Side chains at the interface of a minibinder and a CGNR zinc finger protein

Our target was a zinc finger CGNR domain-containing protein from Enterobacterales, or possibly one domain of it.

The target sequence: MSLHSTPTGPLFLADHPALDFINSVAQAGGEPHDAWQSDEDVLRWLVQAGLAAGHAAAAAPGGLLHQARQLRDTLRVLVAQKKAGRTPDVTPLNRALAAAGGCNQLITGEDGALHITRVYPEQTPAALLGPVAERAASLLAEGDFARVRECEHPECTLWFYDQTKAHRRRWCSMALCGNRAKVARFRQQQK

The starting minibinder, 65 residues long: NEIDADIAELSRRYGLDPDDLRIVYRYFYRESGGNERRAIKNLRFAASVYSSRDAWEAFLRLASQ

Here is the predicted structure of the unmutated complex.
Amino acid sequence: MSLHSTPTGPLFLADHPALDFINSVAQAGGEPHDAWQSDEDVLRWLVQAGLAAGHAAAAAPGGLLHQARQLRDTLRVLVAQKKAGRTPDVTPLNRALAAAGGCNQLITGEDGALHITRVYPEQTPAALLGPVAERAASLLAEGDFARVRECEHPECTLWFYDQTKAHRRRWCSMALCGNRAKVARFRQQQK
Amino acid sequence: NEIDADIAELSRRYGLDPDDLRIVYRYFYRESGGNERRAIKNLRFAASVYSSRDAWEAFLRLASQ
Repeated sequence: MSLHSTPTGPLFLADHPALDFINSVAQAGGEPHDAWQSDEDVLRWLVQAGLAAGHAAAAAPGGLLHQARQLRDTLRVLVAQKKAGRTPDVTPLNRALAAAGGCNQLITGEDGALHITRVYPEQTPAALLGPVAERAASLLAEGDFARVRECEHPECTLWFYDQTKAHRRRWCSMALCGNRAKVARFRQQQK
Repeated sequence: NEIDADIAELSRRYGLDPDDLRIVYRYFYRESGGNERRAIKNLRFAASVYSSRDAWEAFLRLASQ
């Protein structure tokens, strides 16, 4: 990533897929940029994020972009509500979870241990978004919200889950906002 | 004063109520510890990205508390 440009492709910097989903529209200097302009962009994003099942070469279902943007807005509000110390209004997320369908599947891991996983077998927009909705529900219910943080750069909107032991991560990434802050300070000193 | 011009522009551009935009601005101003530049940036971002009226209204309710 260049120190002199804002990325225009999808960003996977948050260390949590629900936060990466929220960050799919973001501003990190310059104008806001939305990684999604079509149903196909959303499906590709879900595959890149590891959230779409299998060998999806199928065409994206109509309405996927619209529903993904609605879910993104919902999740942004829920994260903001919980971060502000409010009880999140979970009704819209529960509606998305119900529409996704989903069922549990029992699988055998490499060590022979049994694991439960949730699968979303339909190809509707709601089902394709099920894994994101599930990861968001897990974040809201089980996440350490002291670790759910915003990038400290004043021109950045990105969220991240701080996985560091000392809870001291300041930036969405050093490559994006950490270095931009360093370059800006260097330019001020050149005066 | 300068925020009034920004709010009027956002109201025109996105069809949002200027009084609601001022409520959201004040929320971001408090959240940032009184940083006007960060508050207006966050207001502009929120106005530009919330695509459903339900989500905007939910955020407005948060900001009004």

The site combined a helical face around D73, R76, V77 and A80, a loop patch from V25 to P32, and an acidic, cysteine-bearing stretch from E150 to T157. Every structure and binding effect here is a computed estimate, presumably reasonable but never measured.

At the start, the binder's third helix set R38 and K41 against the acidic stretch and F45 on the loop patch, while the following loop and fourth helix lay along the helical face. Each mutant was made from the current lead and compared with it.

Y27->L/F45->N/Q65->Y in the binder was predicted to weaken binding. Y27, in the second helix, had only grazed the target, but F45 had covered target V25, A26, Q27, P32 and T157, and terminal Q65 had hydrogen-bonded to target R86. The mutant could not be placed reliably. Trading a broad ring for a small amide was a plausible cause, though not an isolated one.

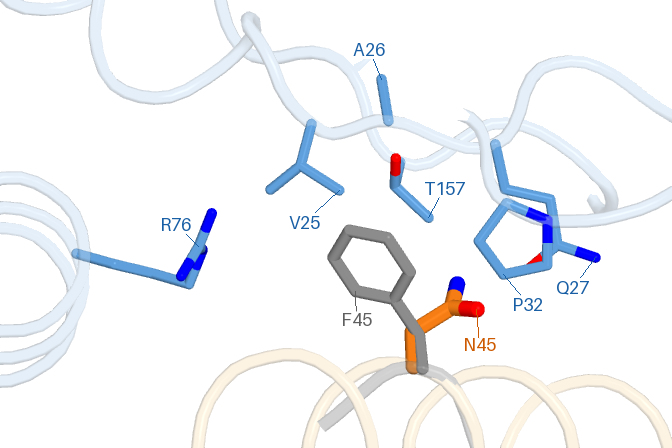
F45->N overlaid on the earlier pose near target V25, Q27 and P32, with the old side chain gray, the new one orange and target residues blue. Here and below, any dashes link polar atoms that lie close in one sampled model; some don't hold up in repeat predictions, and the text doesn't count them.

With R38->I/K41->S, modelled binding suffered. Binder R38 had hydrogen-bonded to the target backbone at C151 and H153, and K41 at C156. Isoleucine's side chain cannot donate such bonds and serine's is short, which may explain why no clear binding position emerged.

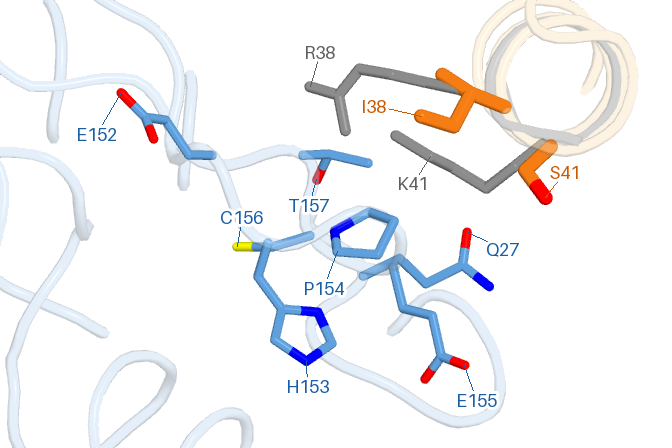
R38->I/K41->S overlaid on the earlier pose near target H153, E155 and C156.

As a result of Y50->F/L62->M, predicted affinity increased greatly, and this became the current lead. In the binder's loop, F50 kept tyrosine's contacts with target D73, R76 and V77. In the fourth helix, M62 kept target Q81 but lost A80, while binder A58 gained a contact with target V77. Shedding the hydroxyl may have made the ring easier to bury, but neither substitution was tested alone.

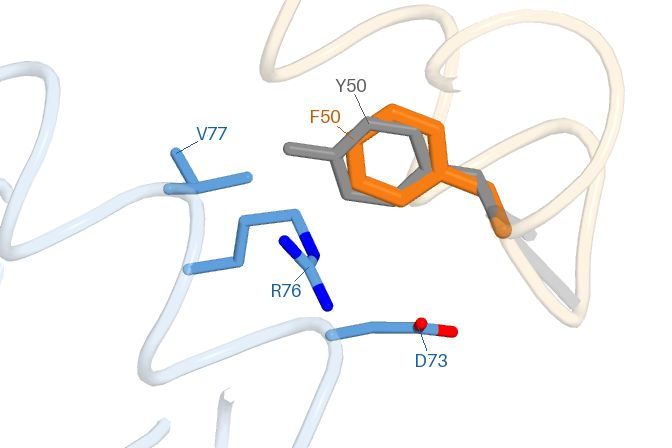
Y50->F beside target D73, R76 and V77.

Mutant R38->P/S52->Y was predicted to be strongly affinity-lowering, and its placement was uncertain. In the current lead, R38 also formed a salt bridge with target E150, whereas loop residue S52 merely brushed target D73. Proline would remove arginine's bonds and could distort the third helix.

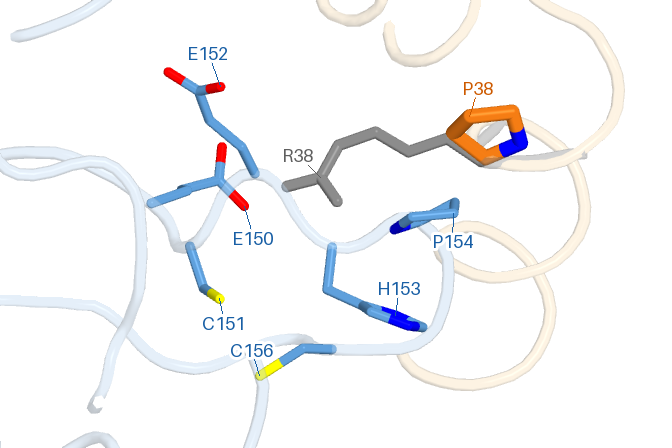
R38->P overlaid on the earlier pose near target E150, C151 and H153.

R37->E/N42->S/F50->Q greatly weakened computed binding, leaving no dependable arrangement. In the third helix, R37 had formed a salt bridge with target E155, and N42 had lightly touched target E150 and T157. Glutamate presumably turned attraction into repulsion, while glutamine gave up the ring that lay on the helical face.

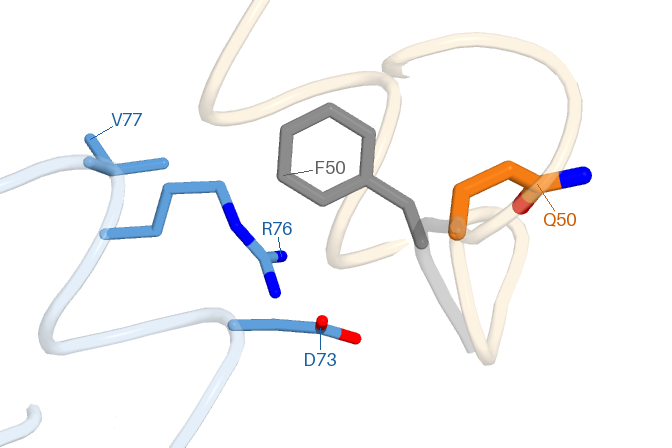
F50->Q beside target D73, R76 and V77.

As for R37->H/S51->E/F59->I, predicted binding suffered badly. Binder R37 had paired with target E155, S51 had held target D73 through backbone and side-chain hydrogen bonds, and F59 had rested on target V77. The new contacts were unresolved, but putting an acid beside D73 was one likely liability.

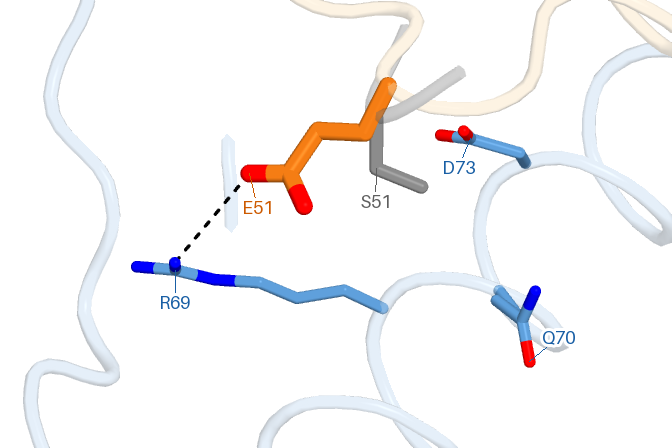
S51->E beside target R69, Q70 and D73.

As a result of N42->I alone, expected affinity decreased sharply, and the binder had no clear position. Asparagine's faint contacts with target E150 and T157 did not explain so large an effect. Perhaps a branched, nonpolar side chain fitted poorly at this polar edge.

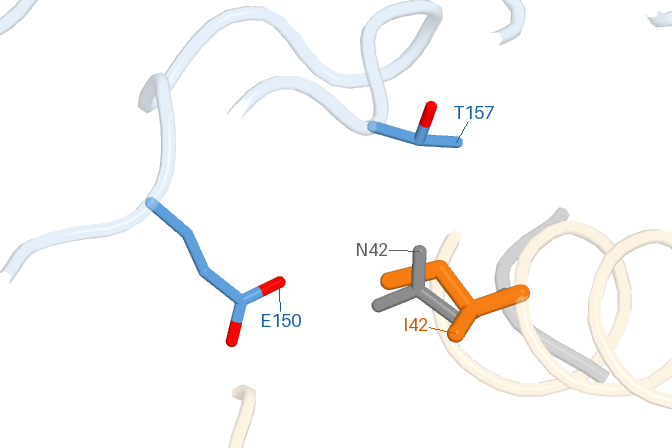
N42->I beside target E150 and T157.

Mutant R38->K/F45->R/F59->I was modelled as strongly affinity-lowering, without a trustworthy complex. Lysine kept the charge at 38, but not the forked head with which arginine can bridge several acceptors. The binder also lost its rings on the loop patch and on target V77, so any of these changes could have contributed.

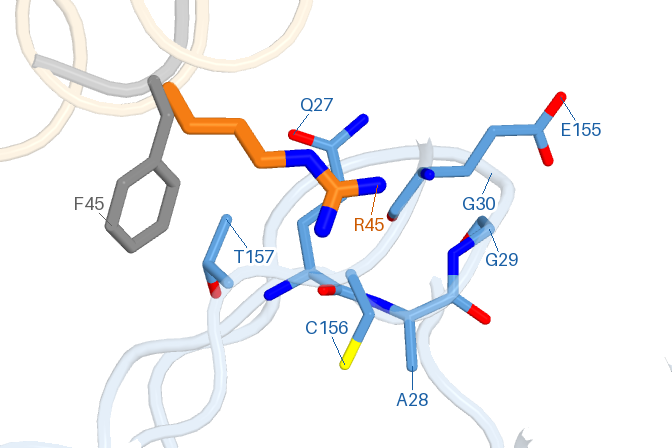
F45->R overlaid on the earlier pose near target Q27, E155 and T157.

M62->A in the binder was predicted to weaken binding greatly. Alanine still touched target Q81, and an unfavorable approach between binder E31 and target E150 even disappeared, so the contacts did not account for the loss. A longer side chain may simply have filled the space better.

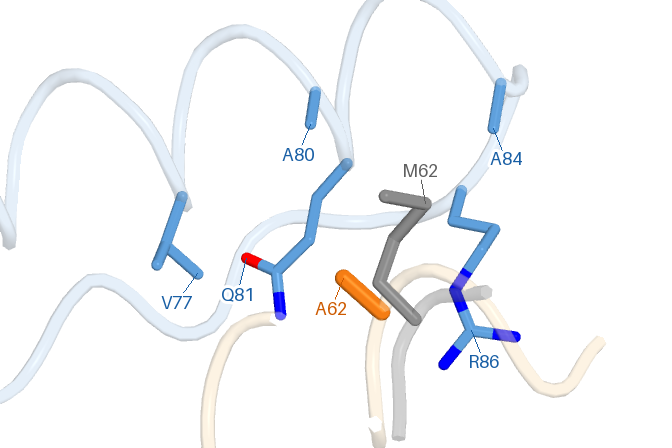
M62->A beside target A80, Q81 and R86.

With F45->I/V49->L, computed binding suffered heavily, and no reliable placement remained. Binder F45 had spanned the loop patch and target R76 and T157, with V49 alongside on target V25. Both replacements were hydrophobic, suggesting that this surface needed a particular shape as well.

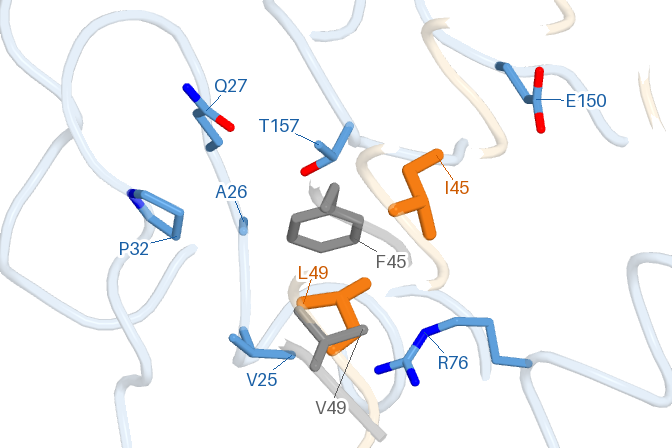
F45->I/V49->L beside target V25, P32, R76 and T157.

Following R38->L/K41->V/N42->V, predicted affinity decreased steeply. The mutant's position was uncertain, but none of these aliphatic side chains could reproduce the salt bridge to target E150 or the hydrogen bonds to C151, H153 and C156. The acidic stretch was probably left short of polar partners.

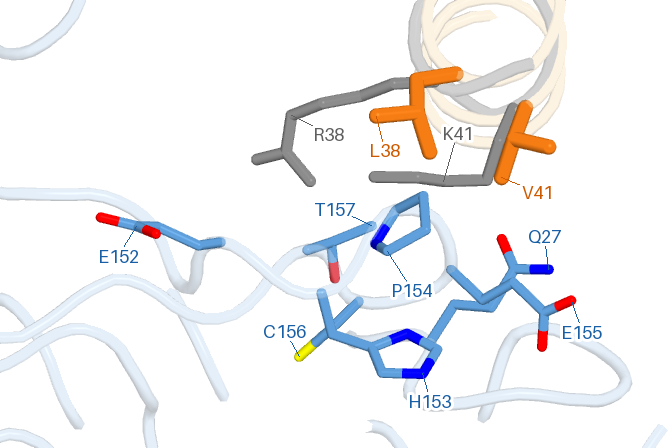
R38->L/K41->V overlaid on the earlier pose near target H153, E155 and C156.

Mutant R13->K/E31->M/I40->L was predicted to be affinity-enhancing, and all three substitutions passed into the current lead. In the second helix, E31 had sat near the like charge of target E150, whereas M31 leaned on target A84. Exchanging repulsion for nonpolar contact was a reasonable explanation. Binder positions 13 and 40 made no lasting target contact before or after, though they could have contributed indirectly.

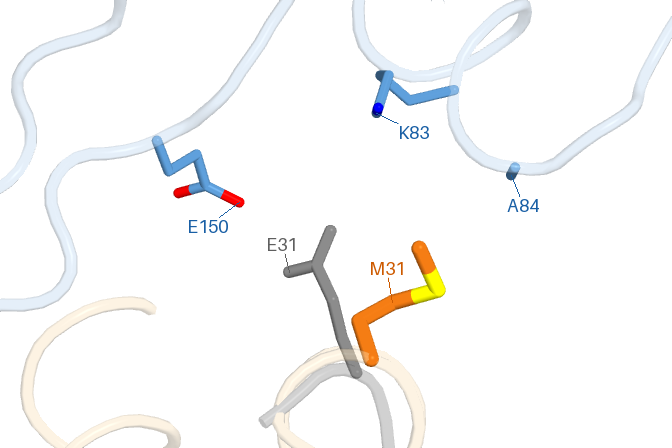
E31->M beside target K83, A84 and E150.

F45->L/M62->E greatly weakened modelled binding, and the complex was poorly defined. Leucine offered the loop patch less surface than phenylalanine. M62 had by now been nestling against target A80 and Q81, with a backbone hydrogen bond to R86, and a charge there may have been costly to bury.

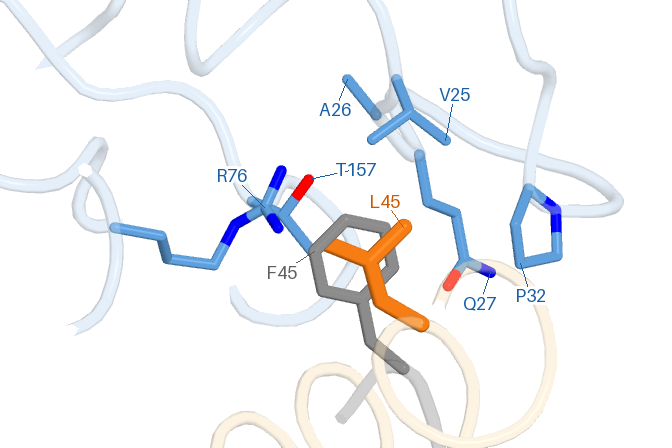
F45->L beside target V25, Q27, P32 and T157.

On the matter of D6->L, predicted binding suffered severely. Neither residue at this first-helix position made a persistent target contact, so the interface offered no explanation. An effect on the binder's own fold was possible.

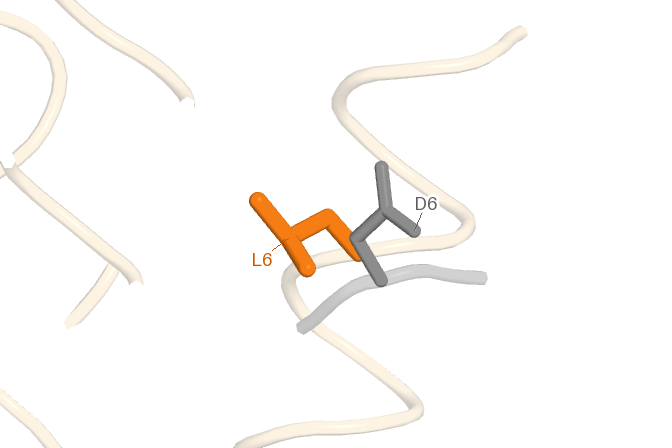
D6->L, with no target residue close enough to be drawn.

As a result of Y27->R/F50->K, computed affinity fell a long way, with no convincing placement. Binder Y27 had skimmed target A80 and A84, and F50 had lain against D73 and R76. Lysine might in principle pair with D73, but it lacked the ring's flat surface and would bring positive charge near R76.

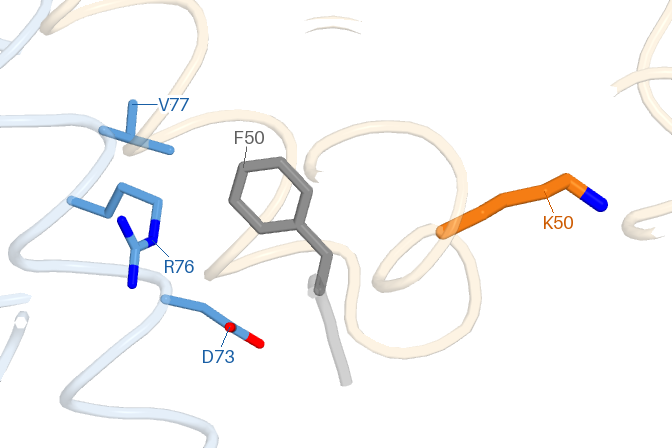
F50->K overlaid on the earlier pose near target D73, R76 and V77.

Mutant M31->E/K41->L came out as strongly affinity-lowering in the prediction. Binder position 31 lost target A84, and M62 lost target A80. L41 touched target Q27, E155, C156 and T157 but gave up lysine's hydrogen bond to the C156 backbone, although binder R38 gained one there. The new contacts apparently did not make up for the combined losses.

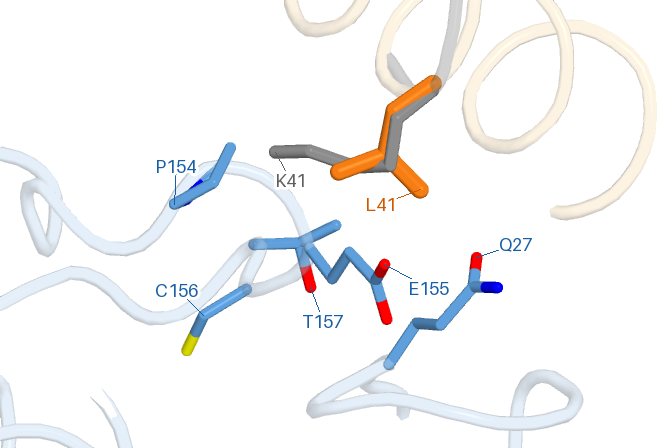
K41->L beside target Q27, E155, C156 and T157.

F45->E in the binder was predicted to weaken binding greatly, leaving its position unresolved. This substitution isolated position 45. Glutamate presumably fared poorly because it replaced a broad ring with a water-loving charge against nonpolar target residues such as V25 and P32.

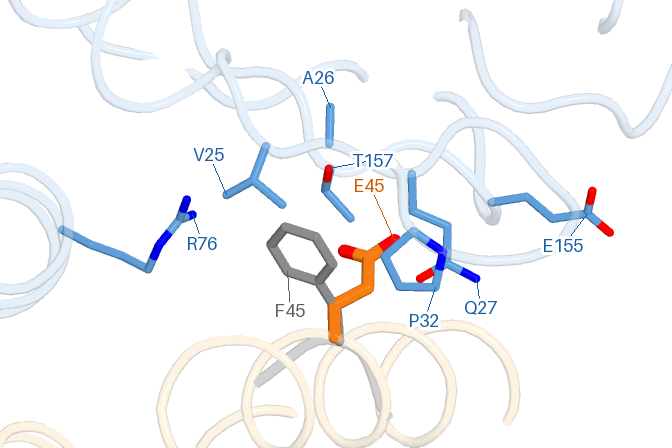
F45->E overlaid on the earlier pose near target V25, P32 and E155.

With A46->Y, modelled binding improved, and the substitution was kept. Alanine at this third-helix position had made no steady contact, whereas tyrosine reached target R76, and binder Q65 regained its hydrogen bond to target R86. Aromatic rings lie well against arginine, so the added packing probably helped.

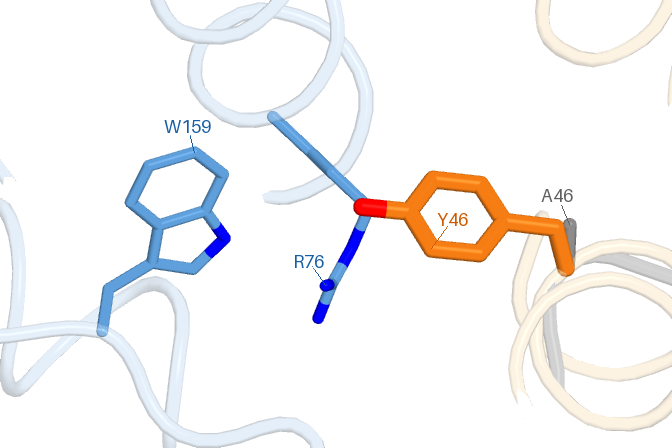
A46->Y beside target R76 and W159.

That mutant was the best design overall. It carried R13->K/E31->M/I40->L/A46->Y/Y50->F/L62->M, had a confidently modelled interface, and was predicted to bind far better than the start.

Its sequence: NEIDADIAELSRKYGLDPDDLRIVYRYFYRMSGGNERRALKNLRFYASVFSSRDAWEAFLRMASQ

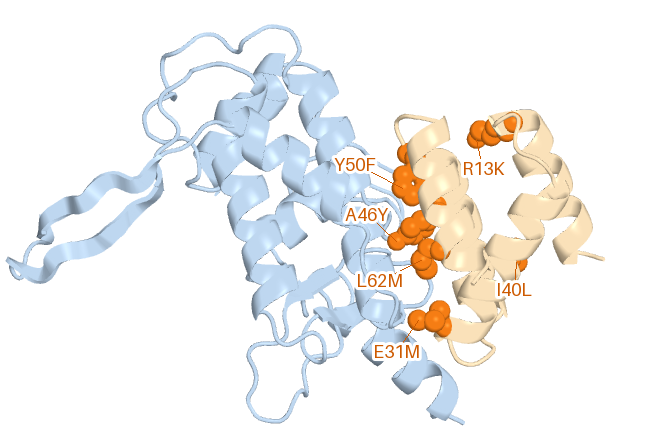
The final complex, with the target pale blue, the binder pale orange and side chains that differ from the start as orange spheres.

So what did this target want from a binder? At the acidic stretch, the predictions favored long, positive hydrogen-bond donors: binder R37 and R38 for salt bridges, and R38 and K41 for the target backbone, with asparagine retained at 42. On the loop patch, they favored phenylalanine at binder position 45, accompanied by V49. Along the helical face, they favored the binder's Y46 and F50 rings against target R76, its S51 bonded to target D73, and its nonpolar M31, F59 and M62 around target A80 to A84, though much of that evidence came from combined substitutions.

The predictions argued against replacing the rings with charged, polar or aliphatic side chains, facing the target's acids with acids, swapping the basic donors for hydrophobic residues, or shrinking binder position 62 to alanine. They also favored keeping binder D6, a reminder that a residue away from the interface is not necessarily free to change.